# Side-chain swaps in a nanobody against a Chlorovirus glutaredoxin

The very first residue of the target, a methionine, formed part of the site, alongside hydrophobic side chains from strands and a helix, a histidine and two aspartates. The target was a Chlorovirus glutaredoxin, and the binder a nanobody. All structures and binding outcomes described here were predicted by computation, and none was measured.

Target sequence: MFLVFSKDGCKYCAMAIKLLTEMKKDFHVIKLLDVTELNETLFILGITAKTFPQVFMDGDHIGGYTELHEILTKEDNVFEINDDCF

Starting nanobody: EVQLVESGGGLVQPGGSLRLSCAASGFTFSYSWDYWVRQAPGKGLEWVSEISQDGTTIKYADSVEGRFTISRDNAKNTLYLQMNSLRPEDTAVYYCAKLWVDYSSGYGPGLSRGQGTLVTVSS

Folding the sequences together gives this model.
Amino acid sequence: MFLVFSKDGCKYCAMAIKLLTEMKKDFHVIKLLDVTELNETLFILGITAKTFPQVFMDGDHIGGYTELHEILTKEDNVFEINDDCF
Amino acid sequence: EVQLVESGGGLVQPGGSLRLSCAASGFTFSYSWDYWVRQAPGKGLEWVSEISQDGTTIKYADSVEGRFTISRDNAKNTLYLQMNSLRPEDTAVYYCAKLWVDYSSGYGPGLSRGQGTLVTVSS
Repeated sequence: MFLVFSKDGCKYCAMAIKLLTEMKKDFHVIKLLDVTELNETLFILGITAKTFPQVFMDGDHIGGYTELHEILTKEDNVFEINDDCF
Repeated sequence: EVQLVESGGGLVQPGGSLRLSCAASGFTFSYSWDYWVRQAPGKGLEWVSEISQDGTTIKYADSVEGRFTISRDNAKNTLYLQMNSLRPEDTAVYYCAKLWVDYSSGYGPGLSRGQGTLVTVSS
């Protein structure tokens, strides 16, 4: 289960959502107004965030789009596990 | 509204133990992740531990692993932190926090925190 902190007009937010959708992951989007609100929200957990998106995987803060992409491509994709489907 | 109330803090000698509690009230969540975070005097917030709603995913900061145990009682809607072998550097205000998802209420996902309970470890 992924949670994505996002805002309107955010290119990397859209890319993160697209990646999660293509990888068939369960996720929810939390839309915030701006970076000020993002920092105030995540500060509850001691996280300082300066950019969107910010992503949680099963309750763990993993970072932004770059970190999400690395984690999802580091996990063996469905393309490798069973050869019945491509 | 989600309300979180911590209790169980106090003064304890090094090597001692305390059990913190966090009572949650409000509506029932489809999913949640529960956290303990702490803030030592003059320092920033530090993540301490987390547990999934079903109890199957549990994690600790390196500084507390092996000494602290997170648990939850779903019947009482209460989160616990058992702290053993306490050290002076564990002195902090301890907060519980909840990252939550609700499919049924029209409220979006949210992140809530309690008011904190002070733990002082001092000889």

Residues are numbered sequentially along each chain, rather than by an antibody scheme. Each variant was built on the running best and compared with it.

## P109W

The binder's P109, in CDR3, rested against target I30. Under the P109W variant, interaction with the target was predicted to be strongly favored. The tryptophan kept I30 and also reached target F5, L32 and T41, suggesting that its broad ring covered a largely hydrophobic patch that proline could not span. Elsewhere, binder T57 gained a hydrogen bond to target D58, while binder W33 lost one to that residue's backbone. The swap was carried forward.

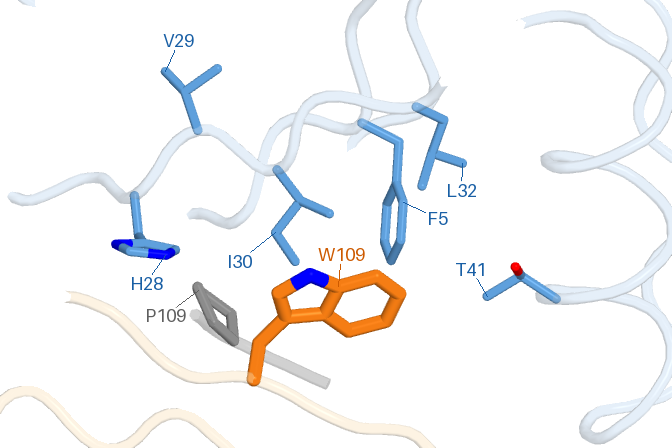
P109W, with the old side chain in gray, the new in orange, and target residues including F5, I30, L32 and T41 in blue. These views use one predicted model apiece and draw its polar contacts as dashes; the description keeps to bonds found in a majority of the models.

## V101D/L111W

In CDR3, V101 touched target L3 and H28, and L111 lay against the target helix at T41, I44 and L45. Taken together, V101D/L111W appeared to weaken predicted binding greatly. No reliable pose emerged. Either a charge beside hydrophobic surface or a bulky ring against the helix could have been responsible.

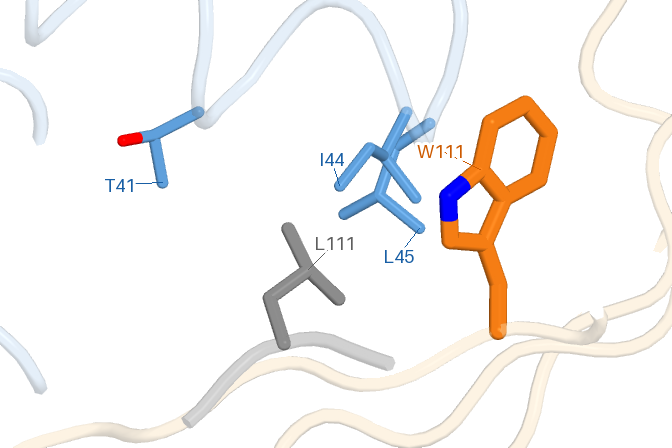
L111W laid onto the earlier design's pose, beside target T41, I44 and L45.

## A97R

A97, at the base of CDR3, only grazed target I44 and L45. The prediction marked A97R as probably a far worse binder. The complex could not be placed with confidence, perhaps because a long, charged side chain did not fit where a methyl group had.

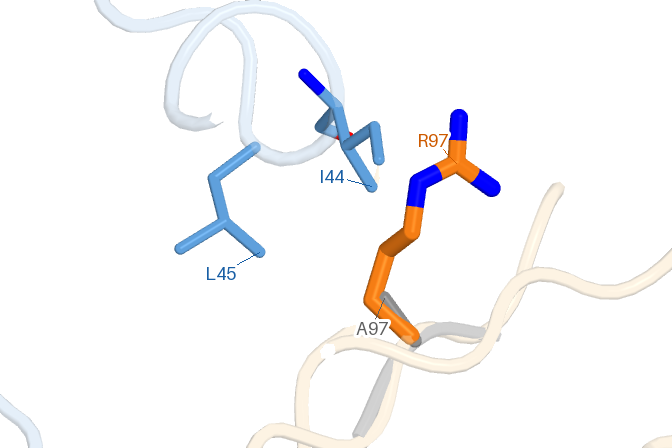
A97R overlaid on the earlier design's pose, with target I44 and L45.

## D54S/W100Y

Neither D54 in CDR2 nor W100 in CDR3 made lasting contact with the target. With D54S/W100Y, the modelled interaction was favored. The new residues made no steady contact either, so the interface did not explain the gain, and neither swap could be credited alone. Both joined P109W in the running best.

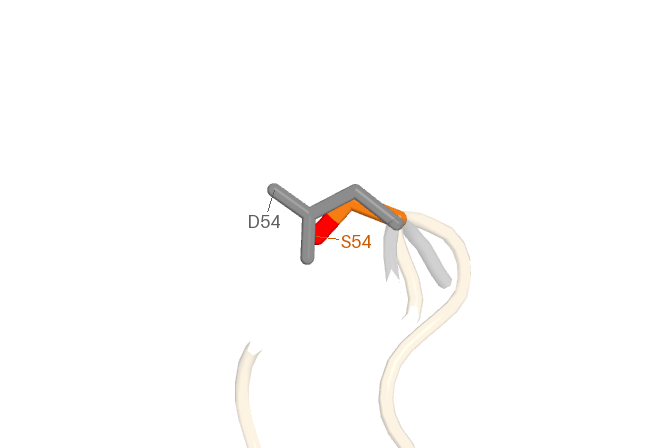
D54S, with no target residue near enough to be drawn.

## A97M

The binder's A97 still lay at the fringe of target I44 and L45. On its own, A97M appeared to disfavor computed binding heavily. It yielded no dependable pose. Since methionine is uncharged, size offered a simpler explanation than charge at this position.

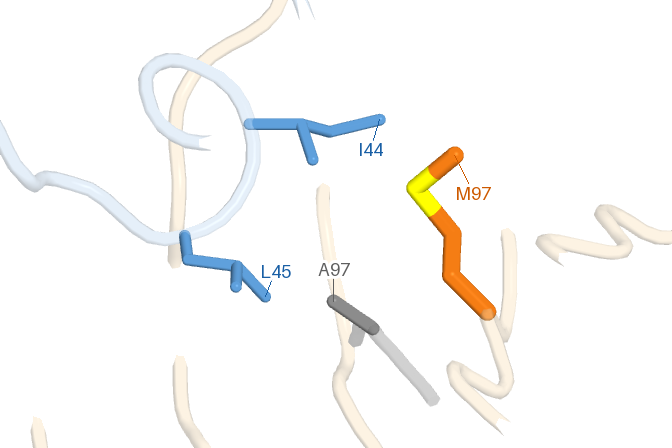
A97M beside target I44 and L45.

## Y31V

Y31 in CDR1 leaned on target M1. Y31V was predicted to be a roughly neutral change. Valine still met M1, suggesting that this contact needed no aromatic ring, although binder Y103 lost its hydrogen bond to target H28. The running best kept Y31.

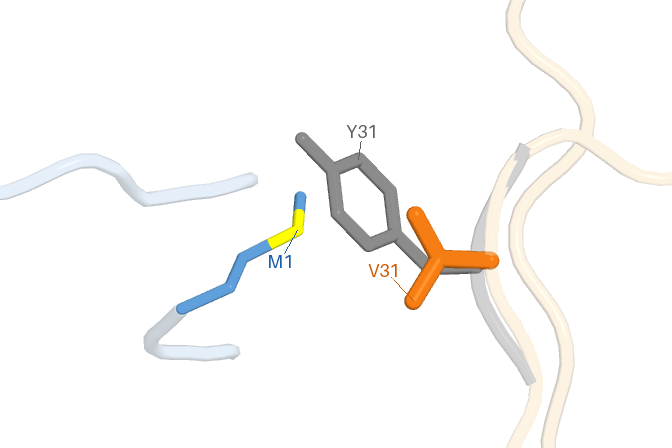
Y31V next to target M1.

## W109Y

The binder's W109 covered target F5, I30, L32 and T41. Under the W109Y variant, interaction was predicted to be disfavored. Tyrosine reached the same residues, but its smaller, more polar ring may have covered them less well. Target H28 also lost its contacts with binder Y103 and Y107, gaining a hydrogen bond to the backbone of binder G108.

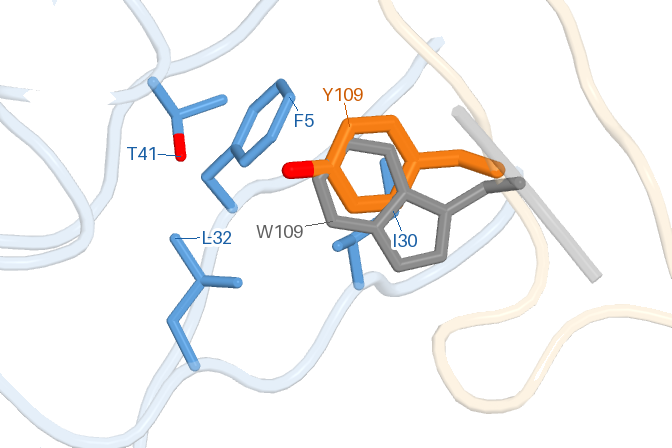
W109Y among target F5, I30, L32 and T41.

## A97M/L99M

In CDR3, A97 skimmed target I44 and L45, while L99 nestled against target L3 and F56. As a pair, A97M/L99M appeared to reduce predicted binding sharply. No convincing pose was found. A97M had already done as much alone, so the effect of L99M remained unknown.

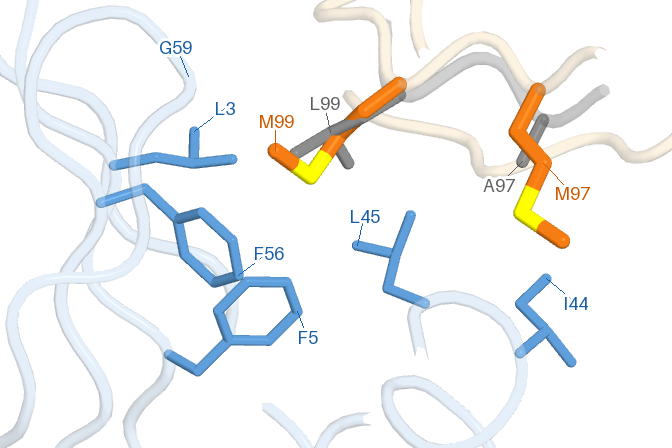
A97M/L99M, with target residues including L3, I44, L45 and F56.

## L111K

The binder's L111 sat against target T41, I44 and L45. L111K was computed to be probably a much poorer binder. Lysine retained T41 and I44 but lost target L45; binder L99 also lost target L3, and binder W109 lost target F5. A charge on this hydrophobic face probably unsettled the neighboring packing.

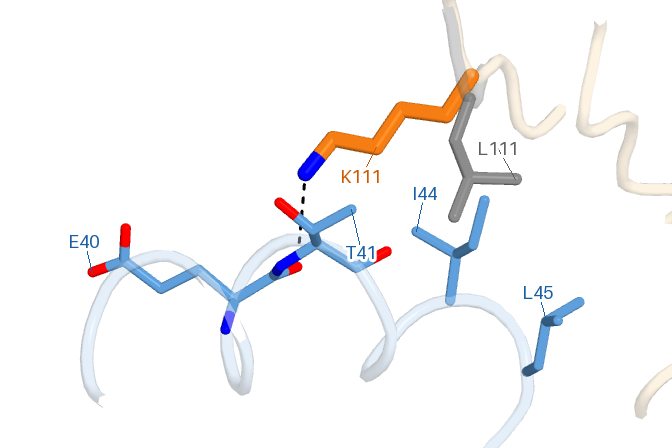
L111K beside target E40, T41, I44 and L45.

## K59R

K59 in CDR2 formed a salt bridge with target D60. With K59R, the predicted interaction was essentially unaffected. Arginine preserved the bridge, so either positive side chain seemed to serve. The running best kept lysine.

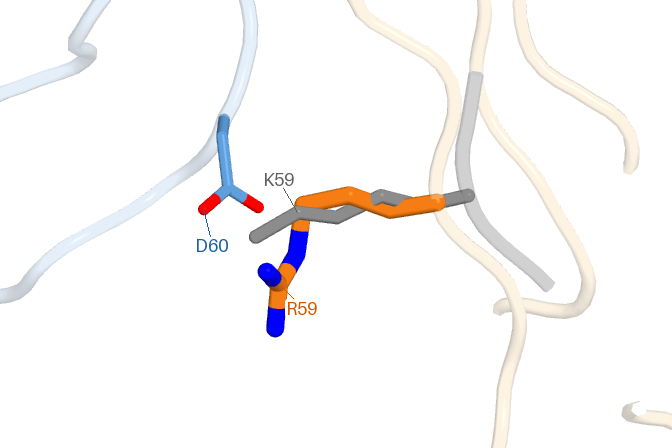
K59R with target D60.

## Y35N/Y107R

Y35 in CDR1 touched target L45 and G59 and hydrogen-bonded to the G59 backbone, while Y107 in CDR3 rested on target H28. In combination, Y35N/Y107R appeared to disfavor modelled binding strongly. The pose shifted: asparagine kept target L45 but lost G59, and arginine merely brushed target E37. Binder W47 made new contacts with target L45 and G46, which evidently did not compensate. The loss of either tyrosine could have mattered.

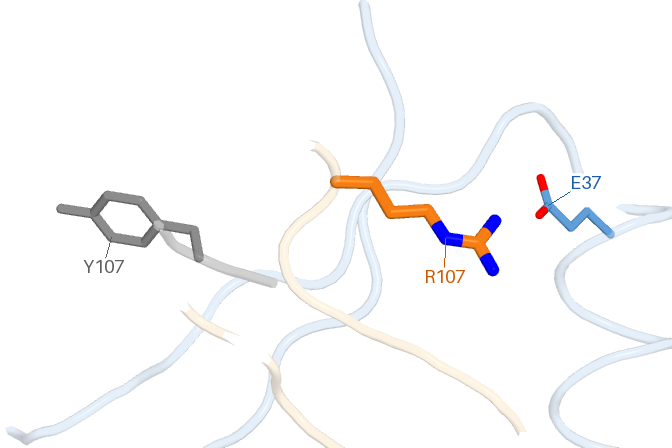
Y107R near target E37, with the old binder laid onto the new pose.

## L111I

The binder's L111 spanned T41, I44 and L45 on the target helix. L111I was probably a neutral change for predicted binding. Isoleucine gave up T41 but held I44 and L45, suggesting that an aliphatic side chain of the same size sufficed. Leucine stayed in the running best.

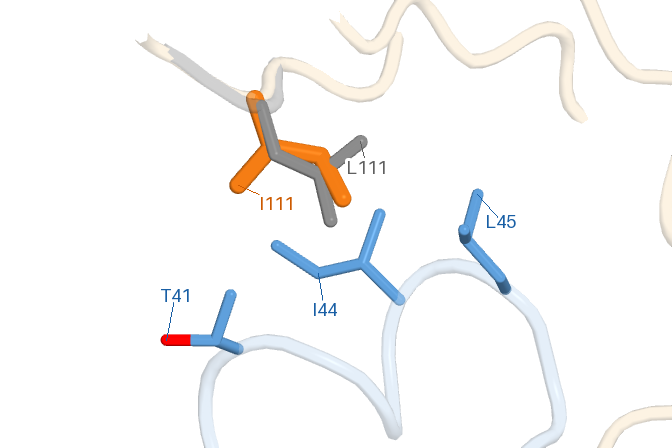
L111I beside target T41, I44 and L45.

## Y103V

Y103 in CDR3 lay against target H28 and hydrogen-bonded to it. Under the Y103V variant, the computed interaction was about the same. Valine scarcely reached H28, while binder V101 gained contact with target L3. The hydrogen bond therefore seemed dispensable, but the swap was not retained.

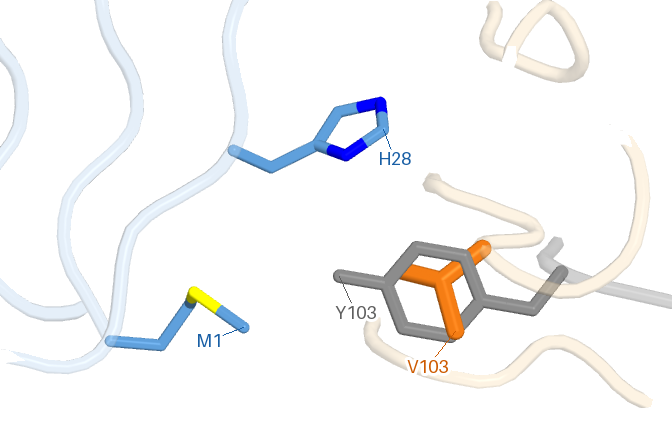
Y103V with target M1 and H28.

## Y35F/L99F

The binder's Y35 met target L45 and bonded to the G59 backbone, and its L99 contacted target L3 and F56. Taken together, Y35F/L99F appeared to impair predicted binding severely. No trustworthy pose remained. Phenylalanine lacks tyrosine's hydrogen-bonding hydroxyl and is bulkier than leucine, so a lost bond, crowding or both were plausible causes.

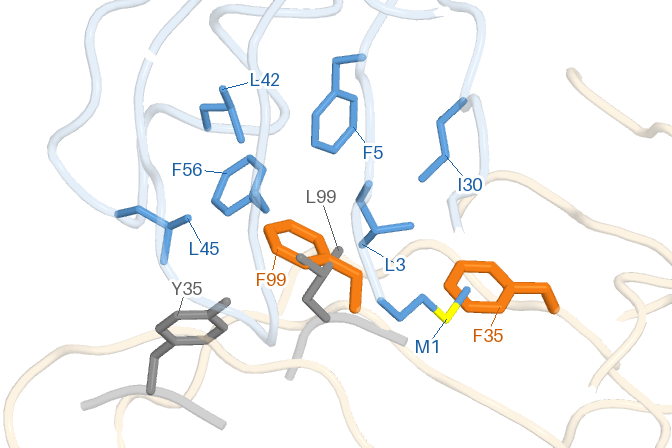
Y35F/L99F among target residues including L3, F5, L45 and F56.

## D34E/L111V

D34 in CDR1 had no persistent target contact, whereas L111 pressed on target T41, I44 and L45. The prediction marked D34E/L111V as probably a far weaker binder. Its placement was uncertain. Valine may have been too short to reach the helix, or glutamate may have disturbed the nanobody's own structure.

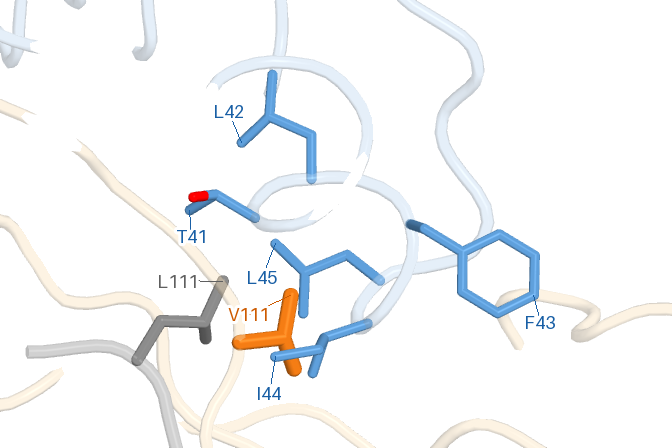
L111V laid onto the earlier design's pose, beside target residues T41 to L45.

## A97K

The binder's A97 made only glancing contact with target I44 and L45. With A97K, interaction was predicted to be heavily disfavored. Like arginine and methionine, lysine gave no reliable pose, strengthening the inference that this position had little room.

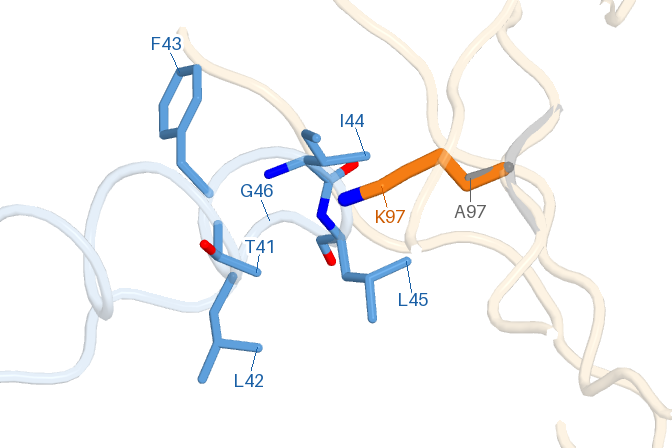
A97K overlaid on the earlier design's pose, near target residues T41 to G46.

## W109R

The binder's W109 lay across target F5, I30, L32 and T41. Taken alone, W109R appeared to weaken computed binding greatly. The complex could not be modelled confidently. Arginine has reach, but its charged tip was probably a poor match for this mostly nonpolar patch.

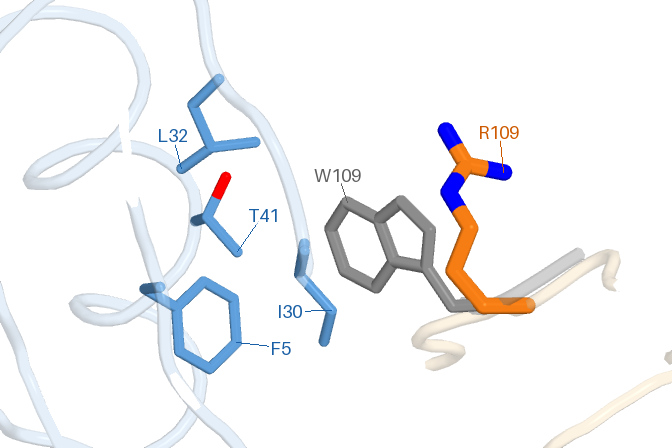
W109R laid onto the earlier design's pose, with target F5, I30, L32 and T41.

## D54S/W100Y/P109W: the final design

The best design overall carried D54S/W100Y/P109W. It was predicted to bind far better than the starting nanobody, with moderate confidence in the modelled interface.

Final nanobody: EVQLVESGGGLVQPGGSLRLSCAASGFTFSYSWDYWVRQAPGKGLEWVSEISQSGTTIKYADSVEGRFTISRDNAKNTLYLQMNSLRPEDTAVYYCAKLYVDYSSGYGWGLSRGQGTLVTVSS

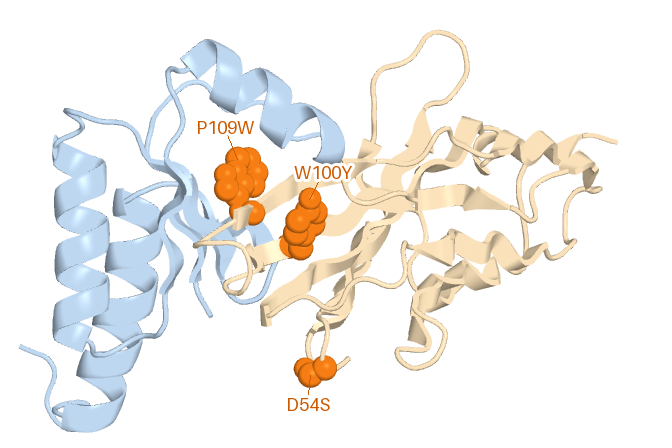
The whole final complex, with the target in pale blue, the binder in pale orange and the side chains that differ from the start as orange spheres.

Against this target, the predictions favored hydrophobic side chains of well-matched size. The clearest preference was for tryptophan at binder position 109, over target F5, I30, L32 and T41. Position 111 accepted leucine or isoleucine against the target helix, and position 97 did best as alanine. Binder Y35, bonded to the target G59 backbone, and binder L99, against target L3 and F56, seemed worth keeping, although each was changed only alongside another swap.

Elsewhere the predictions were more permissive. Lysine or arginine at binder position 59 paired with target D60, positions 31 and 103 tolerated valine, and S54 with Y100 helped as a pair without steady target contact. The changes they argued against most clearly were long side chains at position 97 and positive charges at 109 or 111.